# An antibody Fv against bacterial IF-1

The starting design is an antibody Fv set across the strands and adjoining loops of bacterial translation initiation factor IF-1. All structures and binding changes here come from a model that assesses predicted interfaces, not from measurement.

Target: MEIEGTIKTVLAGTMFKVELASGHEVLAHISGKMRKRFIRLVVGDRVKMEMSPYDTSKARITYRIG

Starting design: VH: EVQLVESGAEVKKPGSSVKVSCKASGDNVNKYRMSWVRQAPGQGLEWMGGIFFVANFPNYAQKFQGRVTITADESTSTAYMELSSLRSEDTAVYYCARQRFYDDPDTGLKAYMDVWGQGTTVTVSS VL: QSALTQPASVSGSLGQSVTISCTGSSSDVEDDNHVSWYQQHPGKAPNLMIYDTNRHSGVSNRFSGSKSGNTASLTISGLQAEDEADYYCSSQINFIDVVFGGGTKLTVL

In silico complex, binder last:
């Protein structure tokens, strides 16, 4: 399931706390494709994510909207 | 040198709660996740969850959702794990571990626990 | 049940080599997920040995890690008595959550 959010905190490594429109926060990791393109994410960036089918508090960031 | 020192052994009755502490000394705790791993007697390792100090942001293994609460105090570099509604099968050694993340653009994310606490024995008996 | 499958036990003679396997489903051991290996002697905390195919600092070059498909392997060459221990593999599920294999007891004959 794909969803949008805003980067709120840069965590250890390439992980982020991302806030959804609902106000829920998820733990997200940057995708391999974005890593290979050296995409840098900062607080305030809007992103698209794939939610874990097993745990909706976890997501993979697939695209930086801006 | 990073060291993790856990609180002492606990003996608990069924239905109660236990809170184990893990104090880190050394480098900046904001650079990693502190994870909690337990091991029942004669059994394997089981990850329970962890916390990122930088945002006091916990995350939990699905099995423990609702029973475990992980917190941290950045000012003392101490993480806490509280397990509620204890049962005899919760008898185990509870480890904290520093979890590092290394992201390799070619081979992907590596997560590994390079420093471990000495373990806290929790015994649940009536 | 663990998402990573290890043999319950393996054995080898002094000076020989042994390989411990760690197999997951394709969803549990994705191309971007890596396996780490831990050694645990009785009564002691686990020790990191290998992360992906890299040896942790201070680990003997007798220990090596490899991966093929959804199976990771730990190979220990030149077996010594102190290698007798439990060995665990670990990987990620749900992107960043941790799972451990069931563990493998290594007996040095």
């Amino acid at each position: 399931m794909e969803i949008e959010g805003t980067i709120k905190t840069v965590l250890a490594g390439t992980m982020f706390k991302v806030e959804l429109a609902s106000g829920h926060e998820v733990l997200a990791h940057i995708s391999g494709k974005m890593r290979k393109r050296f995409i840098r994410l900062v607080v305030g960036d809007r992103v698209k994510m794939e939610m874990s089918p097993y745990d909706t508090s976890k997501a993979r960031i697939t695209y930086r909207i801006g | 040198e990073v060291q993790l020192v856990e609180s002492g052994a606990e003996v608990k009755k069924p239905g109660s709660s236990v809170k184990v502490s893990c104090k880190a000394s050394g480098d900046n705790v904001n650079k990693y996740r502190m994870s909690w791993v337990r091991q029942a007697p004669g059994q394997g390792l089981e990850w329970m969850g962890g916390i990122f100090f930088v945002a006091n942001f916990p995350n939990y293994a699905q099995k423990f959702q609702g029973r475990v609460t992980i917190t941290a105090d950045e000012s003392t570099s101490t993480a806490y794990m509280e397990l509620s509604s204890l049962r005899s099968e919760d008898t185990a050694v509870y480890y904290c571990a520093r979890q590092r993340f290394y992201d390799d653009p070619d081979t992907g994310l590596k997560a590994y626990m390079d420093v471990w606490g000495q373990g806290t024995t929790v015994t649940v008996s009536s | 049940q663990s998402a990573l499958t290890q043999p319950a036990s393996v054995s080898g003679s002094l000076g020989q080599s042994v390989t411990i396997s760690c197999t997951g489903s394709s969803s549990d051991v994705e191309d971007d997920n890596h396996v780490s290996w831990y050694q645990q002697h009785p009564g002691k905390a686990p020790n990191l040995m290998i992360y992906d195919t890299n040896r942790h600092s201070g680990v003997s070059n007798r220990f090596s890690g490899s991966k093929s498909g959804n199976t990771a392997s730990l190979t220990i060459s030149g077996l010594q008595a102190e290698d007798e221990a439990d060995y665990y593999c670990s990987s990620q599920i749900n992107f960043i959550d941790v799972v451990f294999g069931g563990g493998t007891k290594l007996t040095v004959l």

Numbering runs sequentially along each chain. Heavy Phe52, Phe57 and Phe101 cover a hydrophobic patch around target Leu11, Met15 and Leu27, while light Phe95 lies against target Met51, Ser52 and Lys58 through Arg60. Acidic binder residues form salt bridges with target Arg35, Lys58 and Arg60. Each variant is compared with its parent, the best design so far.

## Light CDR3 and the hydrophobic patch

Predicted binding improves after heavy Asp106Met and light Asn94Tyr, and both are carried forward. Heavy position 106 only grazes target Lys36 either way. Light position 94 trades a hydrogen bond to target Ser52 for packing against Ser52 and Lys58. Neither substitution can be credited alone.

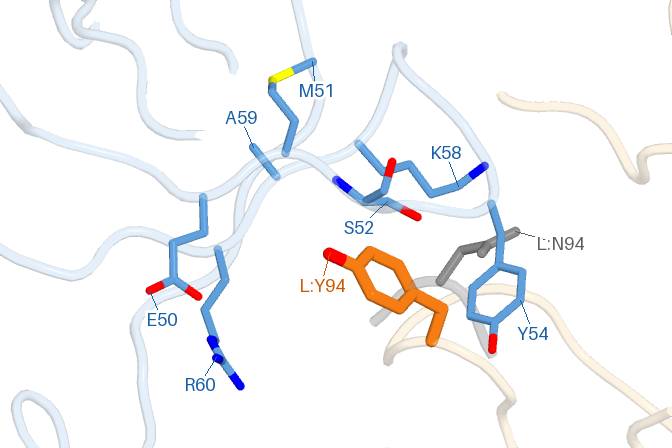
Light Asn94Tyr near target Ser52 and Lys58, with the old side chain gray, the new one orange and target residues blue. Each close-up shows one of several predicted models, with close polar atoms joined by dashes; the description keeps to bonds found in a majority of the models.

Light Tyr94Gln is predicted to be neutral relative to the parent. Glutamine gives up the packing on target Ser52 and Lys58, while light Glu30 gains a salt bridge to target Arg60. The ring seems dispensable here, though Tyr94 stays.

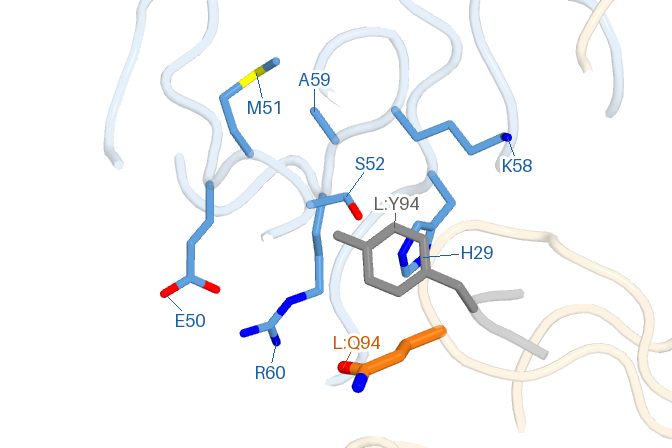
Light Tyr94Gln near target Ser52 and Lys58.

According to the model, heavy Phe52Arg with heavy Phe101Met likely diminishes binding greatly. Both parent rings cover target Ala12 and Met15, and the variant cannot be placed reliably. Burying a charge is a plausible cause, but the two effects are not separated.

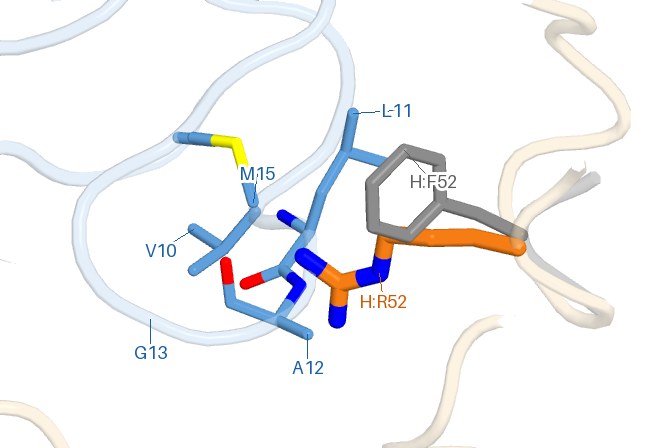
Heavy Phe52Arg, laid onto the parent's pose, near target Leu11, Ala12 and Met15.

Modelled binding deteriorates after heavy Phe101Pro, and the pose is again uncertain. Proline removes the ring from target Ala12 and Met15 and restricts the backbone, either of which could matter.

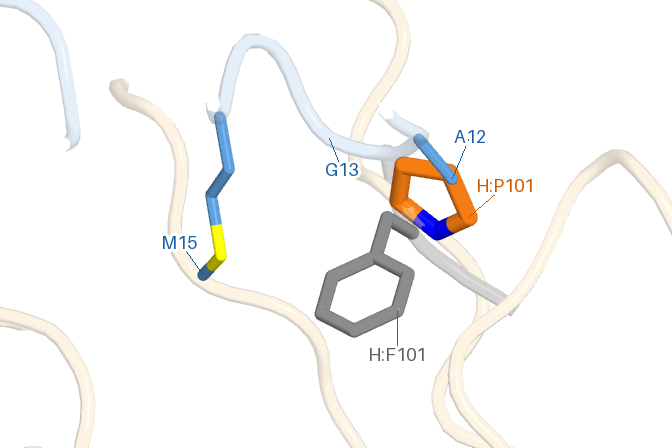
Heavy Phe101Pro near target Ala12, Gly13 and Met15.

## The basic rim

Light Asp31Glu is expected to be neutral for binding and is not kept. Its salt bridge moves from target Arg35 to Arg60, apparently an even exchange for the longer acid.

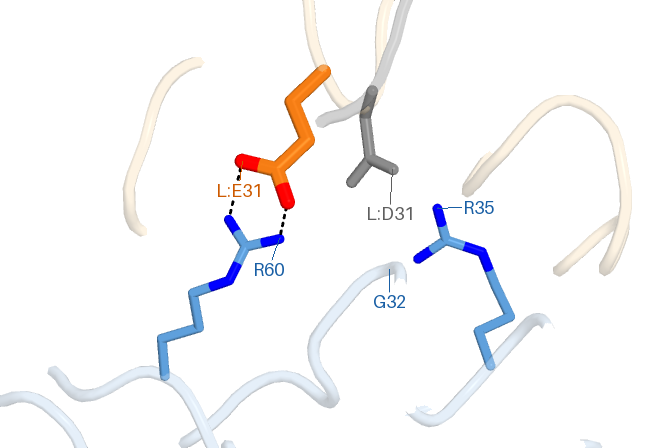
Light Asp31Glu near target Gly32, Arg35 and Arg60.

The model suggests that heavy Asp104Gly has no appreciable effect on binding. The aspartate only brushes target Arg35 and glycine makes no lasting contact, so there seems little to lose. The parent stands.

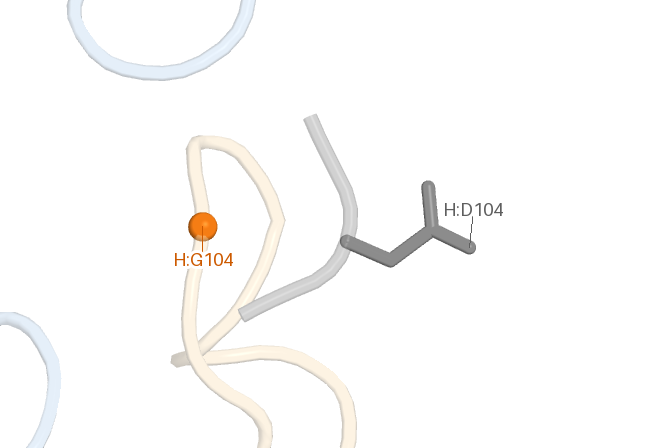
Heavy Asp104Gly, with the parent laid onto the new pose and no target residue near enough to draw.

Computed binding remains comparable after heavy Gly108Gln and light Tyr94Glu, and neither is kept. Heavy position 108 stays at the fringe of target Arg35. Light Glu94 replaces packing on target Ser52 and Lys58 with a salt bridge to Arg60, which may compensate.

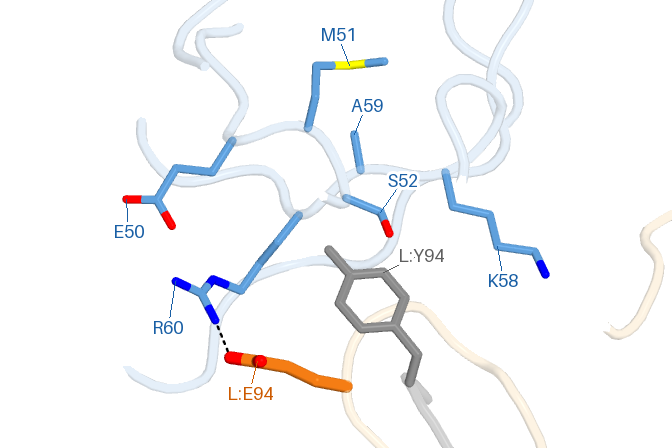
Light Tyr94Glu near target Ser52, Lys58 and Arg60.

## Around target Met15

Heavy Leu109Thr is predicted to benefit binding and joins the parent. Leucine rests on target Met15, whereas the smaller, polar threonine hardly reaches Thr14, so local contacts do not explain the gain. It may come from resettling elsewhere: heavy Tyr60 and Gln62 gain hydrogen bonds to target Lys58 and the Tyr54 backbone, respectively.

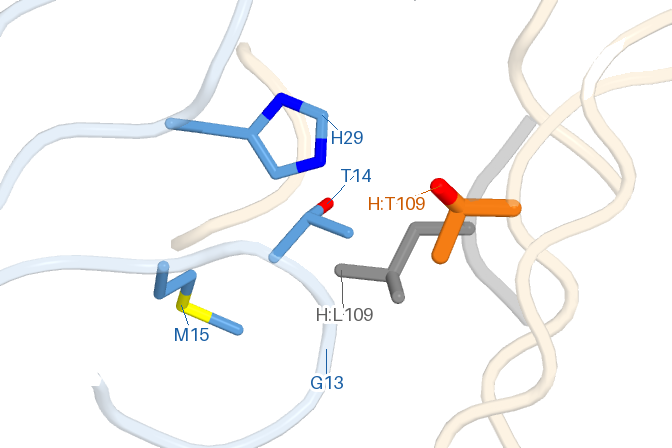
Heavy Leu109Thr near target Gly13, Thr14 and Met15.

From what the model says, light Gln92Tyr likely enhances binding greatly, giving a new parent. Glutamine has no stable contact, while tyrosine lies against target Met15, whose flexible, sulfur-bearing side chain suits an aromatic partner. New hydrogen bonds from heavy Asp103 to target Thr14, and from the heavy Met106 backbone to target Arg35, may add to the gain.

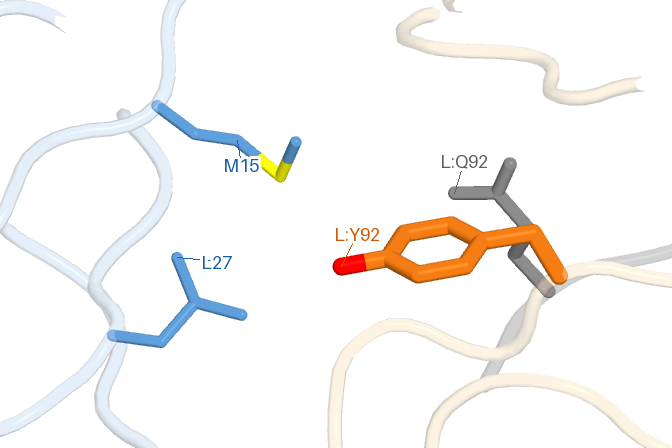
Light Gln92Tyr near target Met15 and Leu27.

## The aromatic contacts and their neighbours

Predicted binding deteriorates after light Phe95Tyr. Phenylalanine nestles among target His29, Ser52, Pro53, Tyr54, Ala59 and Arg60. Tyrosine keeps the backbone hydrogen bond to Ser52 but packs only against Tyr54, suggesting that the site accommodates a hydroxyl poorly.

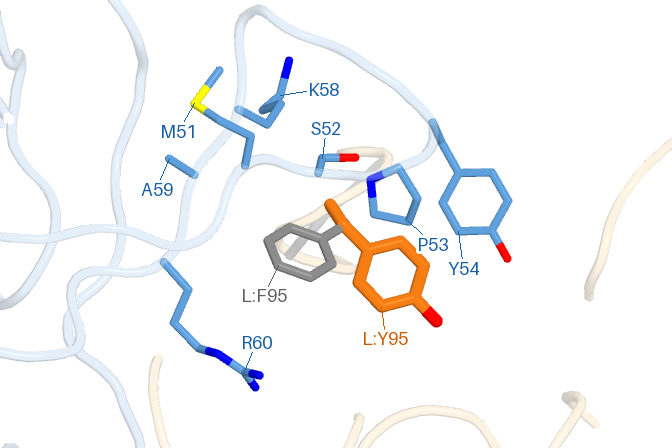
Light Phe95Tyr near target Ser52, Tyr54 and Arg60.

Heavy Phe52Lys with heavy Asp104Pro is expected to be highly detrimental to binding, and no dependable pose emerges. In the parent, heavy Phe52 covers target Leu11, Met15 and Leu27, while heavy Asp104 is peripheral. Lysine on that nonpolar patch is the likelier cause, although proline could also distort its loop.

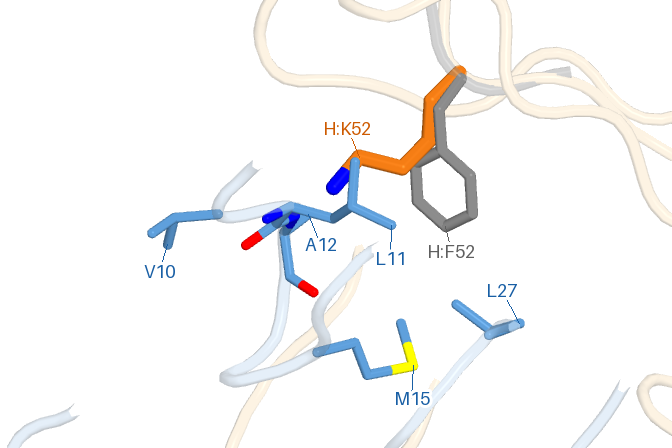
Heavy Phe52Lys, laid onto the parent's pose, near target Leu11, Met15 and Leu27.

The model indicates that light Tyr94Phe likely diminishes binding. In this parent, tyrosine rests on target His29. Phenylalanine also reaches target Met15, Leu27, Ala28 and Lys58, but light Tyr92 loses Met15, and heavy CDR3 loses its backbone hydrogen bonds to target Arg35. The more hydrophobic ring may gain its contacts at the expense of better ones.

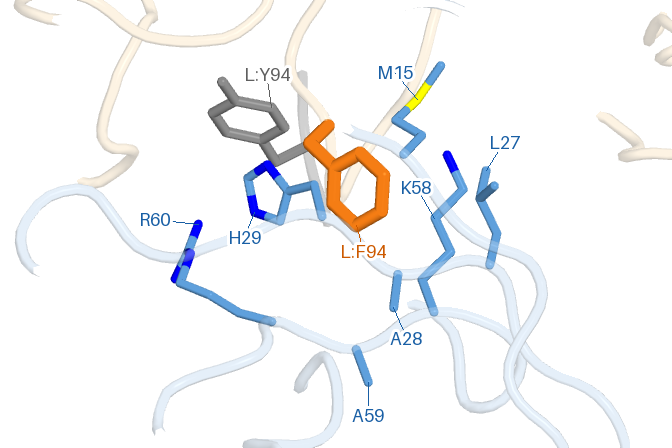
Light Tyr94Phe near target Met15, Leu27, His29 and Lys58.

Modelled binding remains comparable after heavy Lys31His and heavy Asp103Asn, so the parent stands. Heavy position 31 skims target Ala12 either way. Heavy Asn103 stays against target Gly13 and Thr14 without the aspartate's hydrogen bonds, which suggests those bonds are not essential.

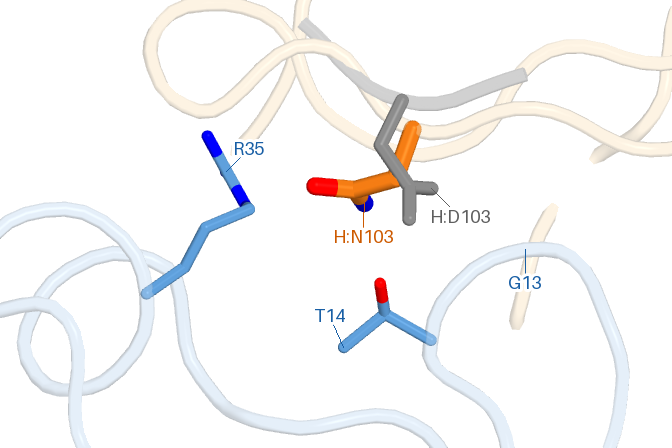
Heavy Asp103Asn near target Gly13, Thr14 and Arg35.

Light Tyr92Met with light Phe95Leu is predicted to harm binding severely. Methionine loses hold of target Met15, and leucine retains only target His29 from the phenylalanine's site. Both lost rings probably matter, in unknown shares.

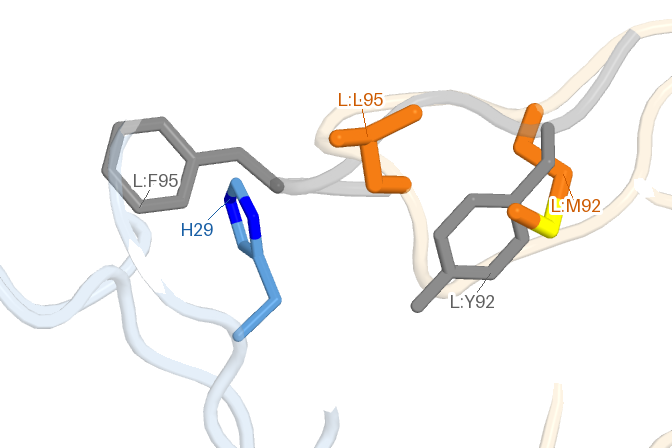
Light Phe95Leu and Tyr92Met with target His29, the parent laid onto the new pose.

By the model's account, heavy Phe52Pro likely weakens binding sharply. Packing across target Leu11, Met15 and Leu27 dwindles to a glancing contact with Leu11. This single substitution adds no charge, pointing to the value of the ring itself, though proline may also reshape the loop.

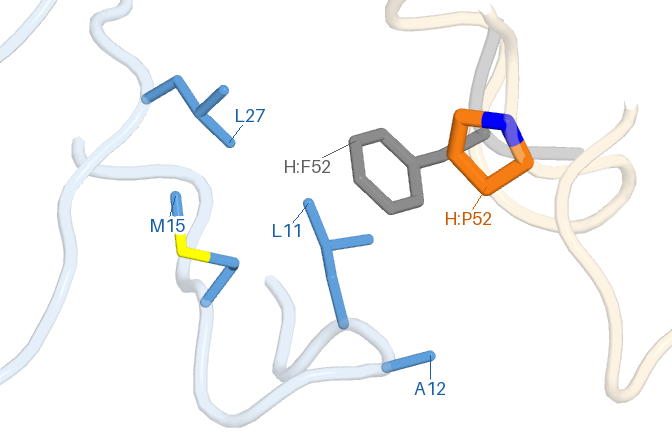
Heavy Phe52Pro near target Leu11, Met15 and Leu27.

Computed binding deteriorates greatly after heavy Thr109Val and light Tyr92Arg. Valine exchanges a hydrogen bond to the target Gly13 backbone for packing on Thr14 and Arg35. Arginine leaves target Met15 and scarcely meets His29. Losing the tyrosine plausibly dominates, given its earlier benefit, but valine is not tested alone.

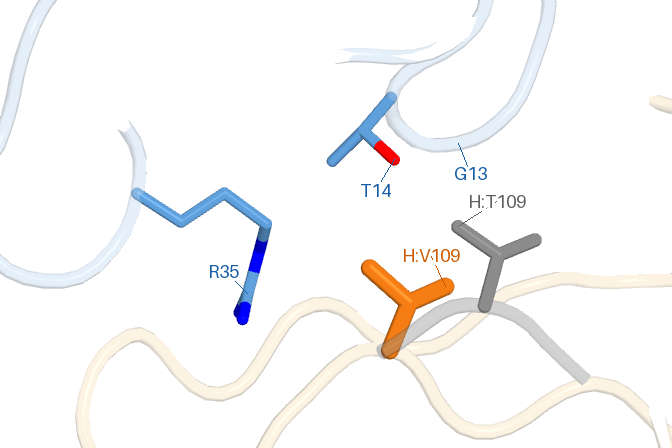
Heavy Thr109Val near target Gly13, Thr14 and Arg35.

## Target Arg35 and Arg60

Heavy Met106Asp is expected to be neutral for binding and is not kept. A backbone hydrogen bond to target Arg35 gives way to marginal contact with Arg35 and Lys36. Since this restores the starting residue, methionine appears to add little in this parent.

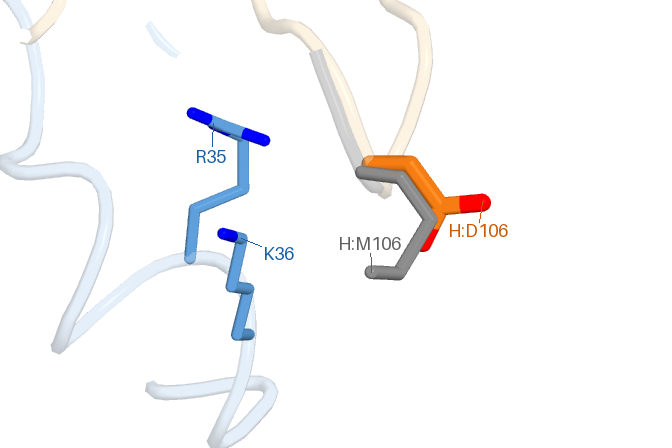
Heavy Met106Asp near target Arg35 and Lys36.

In the model, light Asp28Thr likely diminishes binding. The uncharged threonine loses the salt bridge to target Arg60 and finds no steady replacement contact. Light Glu30 pairs with that arginine instead, apparently without making up the loss.

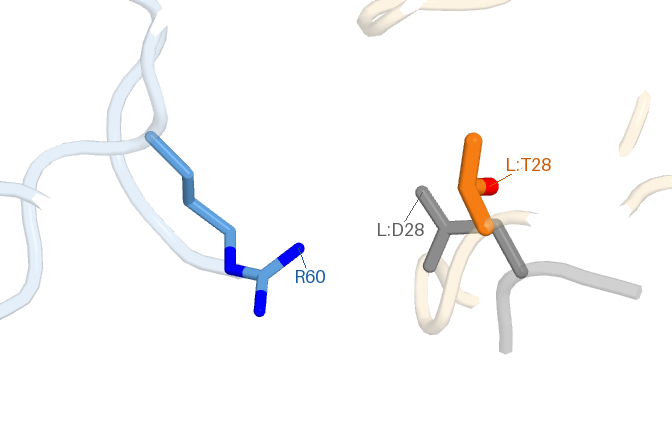
Light Asp28Thr near target Arg60.

## The whole interface

The best design carries heavy Asp106Met and Leu109Thr with light Gln92Tyr and Asn94Tyr. It is predicted to bind far better than the start, with a confidently modelled interface.

Final design: VH: EVQLVESGAEVKKPGSSVKVSCKASGDNVNKYRMSWVRQAPGQGLEWMGGIFFVANFPNYAQKFQGRVTITADESTSTAYMELSSLRSEDTAVYYCARQRFYDDPMTGTKAYMDVWGQGTTVTVSS VL: QSALTQPASVSGSLGQSVTISCTGSSSDVEDDNHVSWYQQHPGKAPNLMIYDTNRHSGVSNRFSGSKSGNTASLTISGLQAEDEADYYCSSYIYFIDVVFGGGTKLTVL

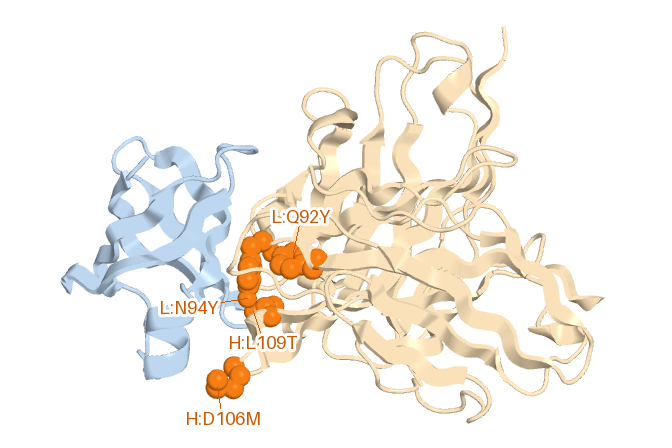
The final complex, with the target pale blue, the binder pale orange and side chains that differ from the start as orange spheres.

The predictions favor aromatic cover over target Leu11, Met15 and Leu27, supplied by heavy Phe52 and light Tyr92, with support from heavy Phe101 and the untested heavy Phe57. They also favor phenylalanine at light 95, among target His29, Tyr54 and Arg60, an acid at light 28 facing Arg60, and threonine over leucine at heavy 109.

Heavy positions 103, 104 and 106 look more forgiving. Light 94 accepts glutamine or glutamate in an earlier parent, but prefers tyrosine to phenylalanine once light Tyr92 is present. The predictions argue against proline at heavy 52 or 101, a hydroxyl on the light 95 ring, and extra packing that draws light Tyr92 off target Met15. On the evidence of paired substitutions, positive charge at heavy 52 or light 92, and nonaromatic replacements at light 92 and 95, are also best avoided.